Redesigning a nanobody against a DUF4376 domain-containing protein

The target is a DUF4376 domain-containing protein from an unclassified Hyphomicrobium: MASTTYTLNGANLTPGQPFVESGIAYPANWLALASNDDLAAHGIVKTVVSDPDPTPEEIKARLVAVADRKILALQASGVTINGVAVETTEKGLIMIGGAAQRADKDPSAVCHWTIAPGVDVDLNAETTTALGLAVSNWVDAGYVTLRAVYAAIDAGTITTAAQVEDPTTVGVMGWPVATITT

The starting binder is a nanobody, numbered sequentially along its chain: QVQLQESGGGLVQAGGSLKLSCTASGLTSDIENMGWFRQIARKKREFVASIYLQSGITNYLDSVKGRFIISRDDAKNTLYLQMNSLKPEDTAVYYCAALALKRVGGKEVPTNYWGQGTQVTVSS

Every structure here is a model, so read each effect on binding as a prediction and never as a measurement.

Binder S55 in CDR2 rests against target N137, while T58 in the same loop grazes target V177 and A97 in CDR3 grazes target M173. If we make S55->D + T58->E + A97->G, do we lose affinity? Yes, predicted affinity falls sharply, and the starting design remains the parent sequence. The variant has no reliable binding pose, so its contacts are unknown. The added negative charge or the more flexible glycine could be responsible, but this trial cannot separate them.

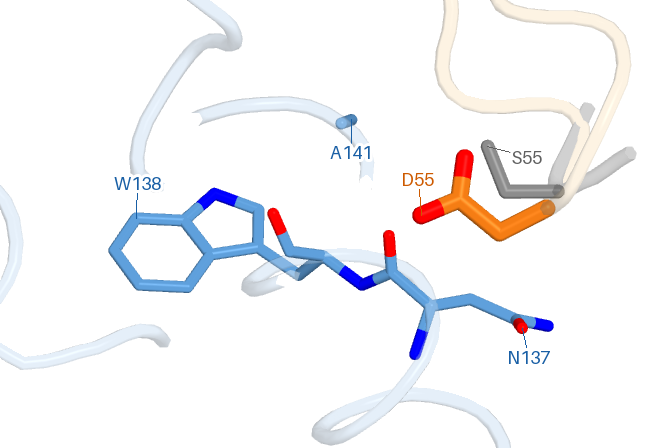
S55->D near target N137, W138 and A141, with the old side chain gray, the new one orange and target residues blue. Only one of the repeated predictions is pictured each time, with dashes for its possible hydrogen bonds; the text follows the consensus of the predictions, so the two can differ.

Binder Y52 in CDR2 packs against target A141, V144 and P176, and hydrogen-bonds to T145 and the G174 backbone. Binder N59, also in CDR2, hydrogen-bonds to the backbone of target W175 and V177, and A98 in CDR3 brushes target M173. Is Y52->F + N59->S + A98->P an upgrade or a downgrade for binding? A large predicted downgrade, with no dependable pose. Phenylalanine lacks the hydroxyl, serine has a shorter reach and proline constrains the backbone. Any of these might matter.

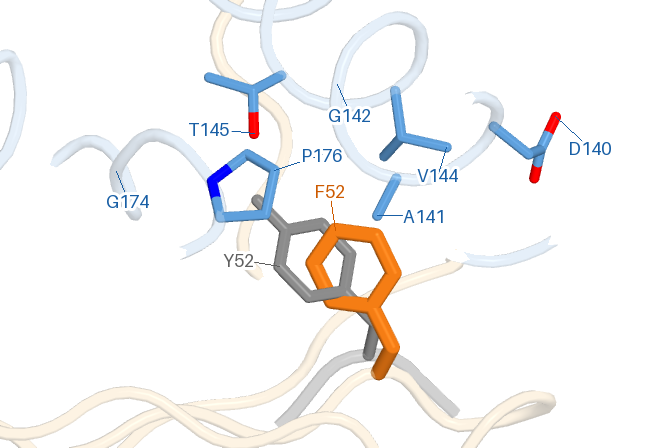
Y52->F among target A141, V144, T145, G174 and P176.

Binder G35 in CDR1 only just reaches target M173. Does G35->I strengthen binding? No, modelled binding gets much weaker, and no convincing complex emerges. Glycine may be leaving room for the methionine that a branched side chain would take away.

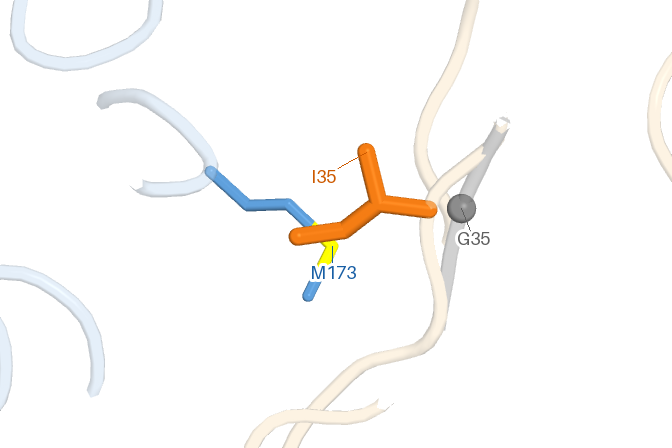
G35->I beside target M173.

Binder Y52 combines packing with hydrogen bonds to target T145 and G174. Is Y52->I on its own expected to increase affinity? No, a large decrease is expected, and the pose becomes uncertain. Isoleucine is hydrophobic, but it probably cannot replace the broad ring, and its side chain makes no hydrogen bonds.

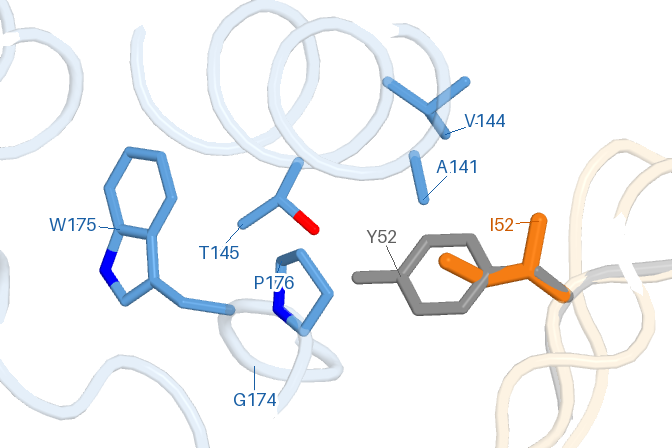
Y52->I among target A141, V144, T145, G174 and P176.

If we make Y52->M at that same site, between target V144 and P176, do we lose affinity? Yes, computed affinity drops steeply, again without a trustworthy pose. A longer, more flexible chain does not rescue the position. All three replacements lack the hydroxyl, which suggests that the hydrogen bonds matter, although the ring may count too.

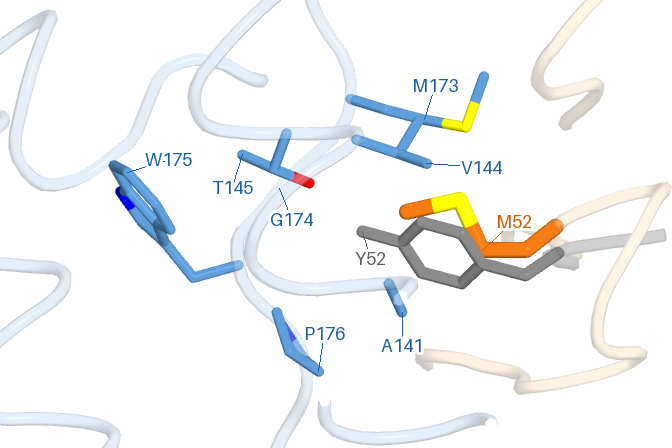
Y52->M near target V144, T145, G174 and P176.

Binder L99 in CDR3 lies against A148 on a target helix. Is the L99->A variant an upgrade or a downgrade? A large downgrade in the prediction, which cannot place the binder with confidence. In this parent sequence, the leucine may supply hydrophobic contact that the interface cannot spare.

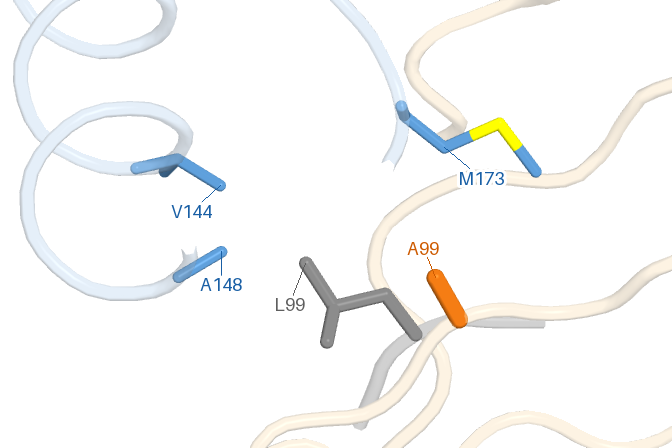
L99->A near target V144, A148 and M173.

Binder E32 in CDR1 skims target V144, N59 bonds to the target backbone at W175 and V177, and E108 in CDR3 forms a salt bridge with target R147. Does E32->Y + N59->V + E108->L strengthen binding? No, binding is predicted to be far weaker, and the pose is unresolved. Valine and leucine cannot make the polar side-chain interactions they replace. That is a plausible cause, though no edit is tested alone.

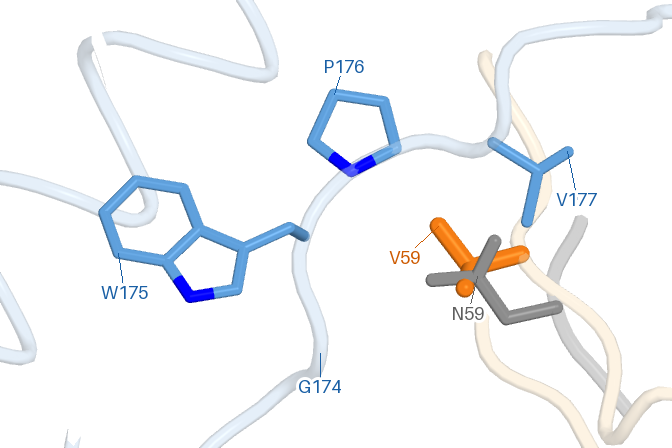
N59->V beside target G174, W175, P176 and V177.

Binder A97, at the base of CDR3, has only a glancing contact with target M173. Is A97->L expected to increase affinity? No, a large decrease is expected, with no settled pose. Leucine may crowd this spot. The glycine tried earlier came with other edits, so it says little about the preferred size.

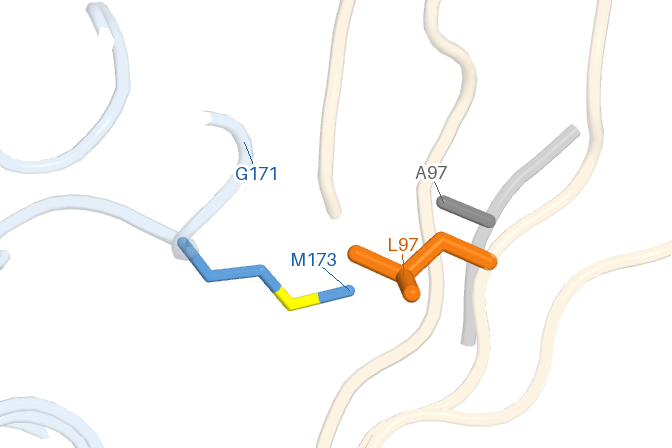
A97->L near target G171 and M173.

In CDR1, binder E32 lightly touches target V144 and N33 packs against target M173, while binder E108 pairs with target R147. If we make E32->F + N33->I + E108->D, do we lose affinity? Yes, modelled affinity falls heavily, and there is no credible pose to inspect. Aspartate might be too short for the salt bridge, or the bulkier CDR1 might fit poorly. The parent sequence is still the starting design.

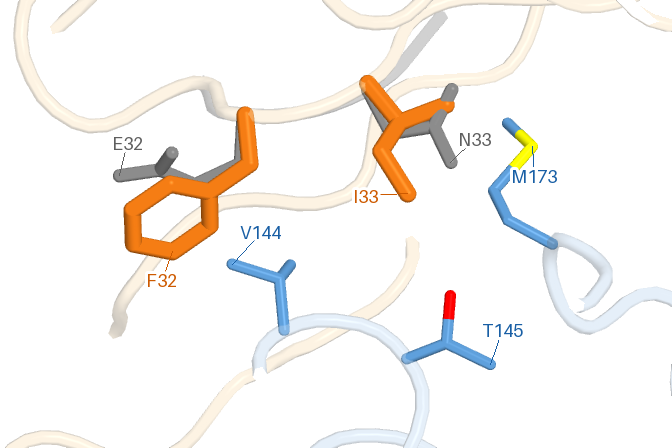
N33->I and E32->F near target V144, T145 and M173.

Binder R103 in CDR3 makes no consistent contact with the target. For binding, is R103->L an upgrade or a downgrade? A large predicted upgrade, and it becomes the parent sequence. The leucine makes no lasting contact either, but the interface shifts. Binder E32 now packs against target V144 and M173 and forms a salt bridge with R147. Binder F37 and S50 lose contact with target M173, and N59 loses its bond to target V177. The effect looks indirect, perhaps through loop shape or the removal of a positive charge, and the contacts do not settle which.

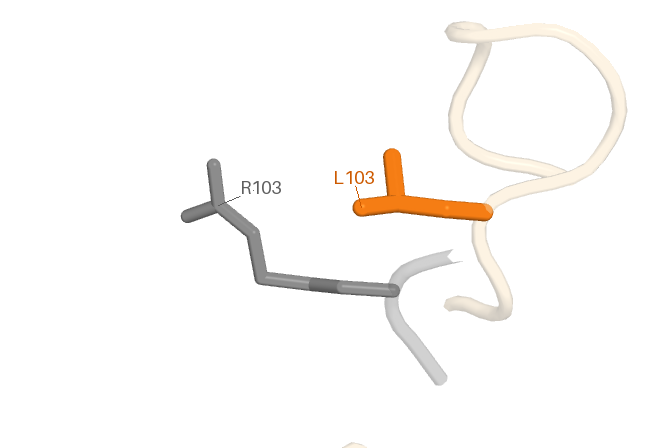
R103->L, with no target residue close enough to be drawn.

In the new parent sequence, binder L101 in CDR3 packs against target R147 and A148. Does L101->Y strengthen binding? No, computed binding gets weaker, so the leucine stays. Tyrosine hydrogen-bonds to target R147 but gives up the packing. Binder E32 loses its salt bridge and its contact with target M173, and I57 leaves target A141, although binder F37 and S50 regain M173. The new bond apparently does not repay the lost fit along the helix.

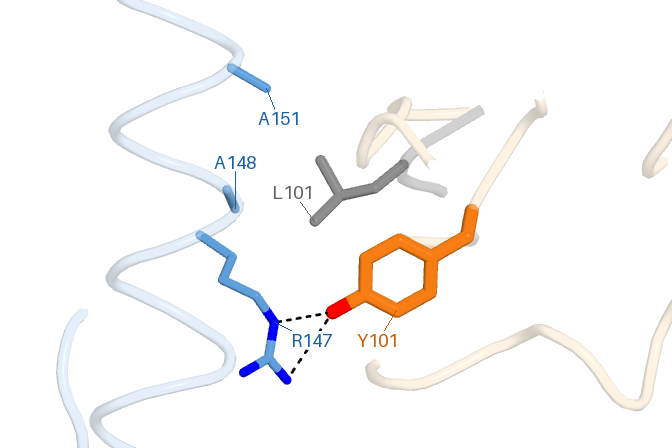
L101->Y beside target R147, A148 and A151.

Binder N112 in CDR3 hydrogen-bonds to the backbone of target G171. Is N112->K expected to increase affinity? No, a large decrease is expected, and no pose can be trusted. A long, charged lysine may be hard to accommodate so close to this target loop.

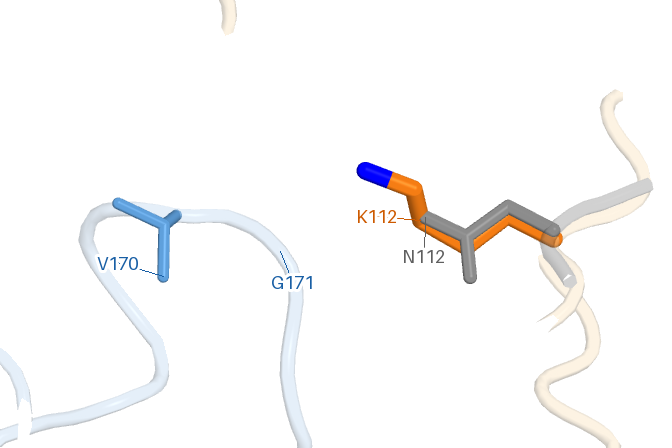
N112->K near target V170 and G171.

Binder E32 touches target V144 and M173 and pairs with R147, N33 rests on target M173, and P110 in CDR3 packs against target A151 and A152. If we make E32->Y + N33->Q + P110->L, do we lose affinity? No, we gain it in the prediction, and all three edits join R103->L in the parent sequence. Y32 packs against target V144 and A148, Q33 keeps the M173 contact, and L110 reaches target A148 and V172. Binder F37 and S50 return to target M173 and Y52 picks up P176, while I57 leaves A141. Better hydrophobic coverage probably outweighs the lost salt bridge, but the credit belongs to the set. E32->Y also appeared in an earlier losing combination, so its own contribution is unclear.

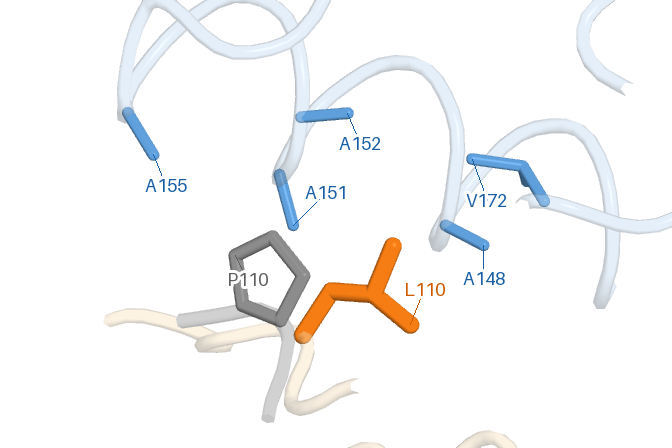
P110->L among target A148, A151, A152 and V172.

Binder L99 now packs against target V172 and M173. In this setting, is L99->A an upgrade or a downgrade? A predicted upgrade, and the edit is carried forward. Alanine only brushes target M173. Binder F37 gains contact with target T168, while S50 loses M173 and N112 loses its bond to G171. The same edit was very costly in the starting design. One reading is that binder Y32 and L110 now cover target A148, leaving L99 redundant or crowded. The lost N112 bond also suggests that lysine's problem there went beyond removing a hydrogen bond.

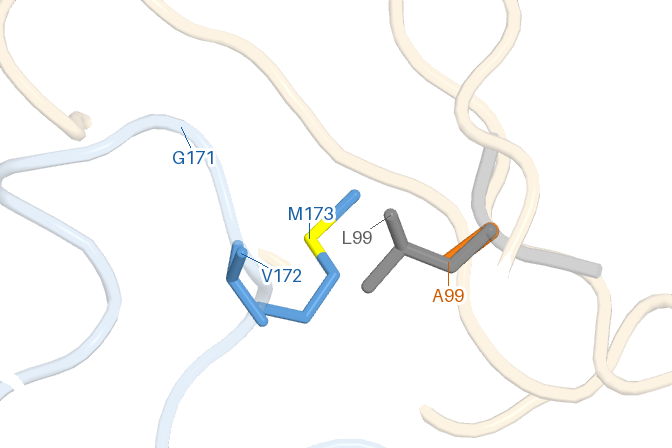
L99->A near target G171, V172 and M173.

Binder Q33 packs against target M173. Does Q33->N, restoring the original residue, strengthen binding? No, predicted binding stays about the same, and the parent sequence keeps Q33. Asparagine makes the same contact, so either amide seems to fit. This hints that the earlier three-edit gain owed more to positions 32 and 110.

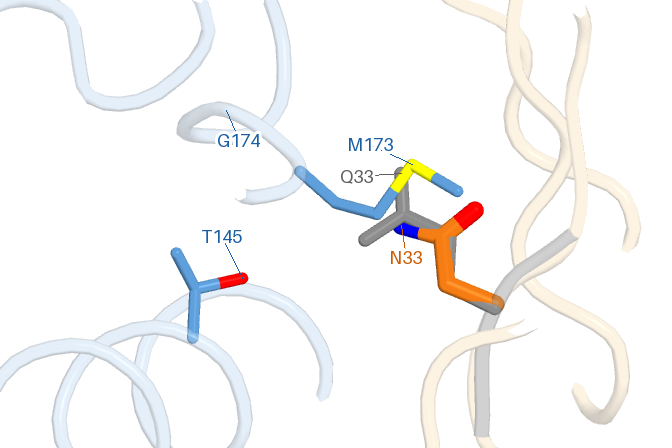
Q33->N near target T145, M173 and G174.

The best design carries E32->Y + N33->Q + L99->A + R103->L + P110->L. It has a confidently modelled interface and is predicted to bind far better than the starting design.

Its sequence is: QVQLQESGGGLVQAGGSLKLSCTASGLTSDIYQMGWFRQIARKKREFVASIYLQSGITNYLDSVKGRFIISRDDAKNTLYLQMNSLKPEDTAVYYCAAAALKLVGGKEVLTNYWGQGTQVTVSS

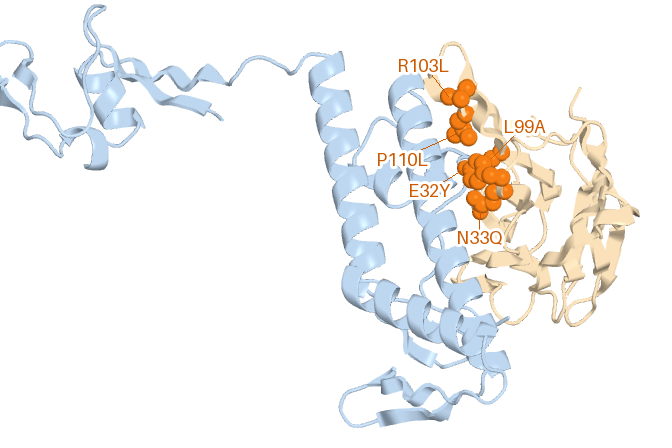
The final complex, with the target pale blue, the binder pale orange and the side chains that differ from the start shown as orange spheres.

The predictions favor a binder that covers the target helix around V144 and A148 together with the loop from G171 to V177. In CDR2, they favor keeping binder Y52 for its ring and hydrogen bonds. Beside it, N59 bonds to the target backbone and I57 packs against target N137, W138 and I180, though neither was changed alone. Along the helix, the preferred design offers hydrophobic side chains at binder Y32, L101 and L110, with salt bridges from binder E108 to target R147 and from K107 to target D154. On the loop side, binder framework residues F37, F47 and W114 supply aromatic packing around target T168, G171 and M173, and either amide serves at binder position 33.

The predictions also favor leucine over arginine at binder position 103, despite its lack of direct contact, and alanine at 99 only with the other retained edits in place. They argue against bulky replacements for binder G35 and A97, aliphatic replacements for Y52, tyrosine at 101 and lysine at 112.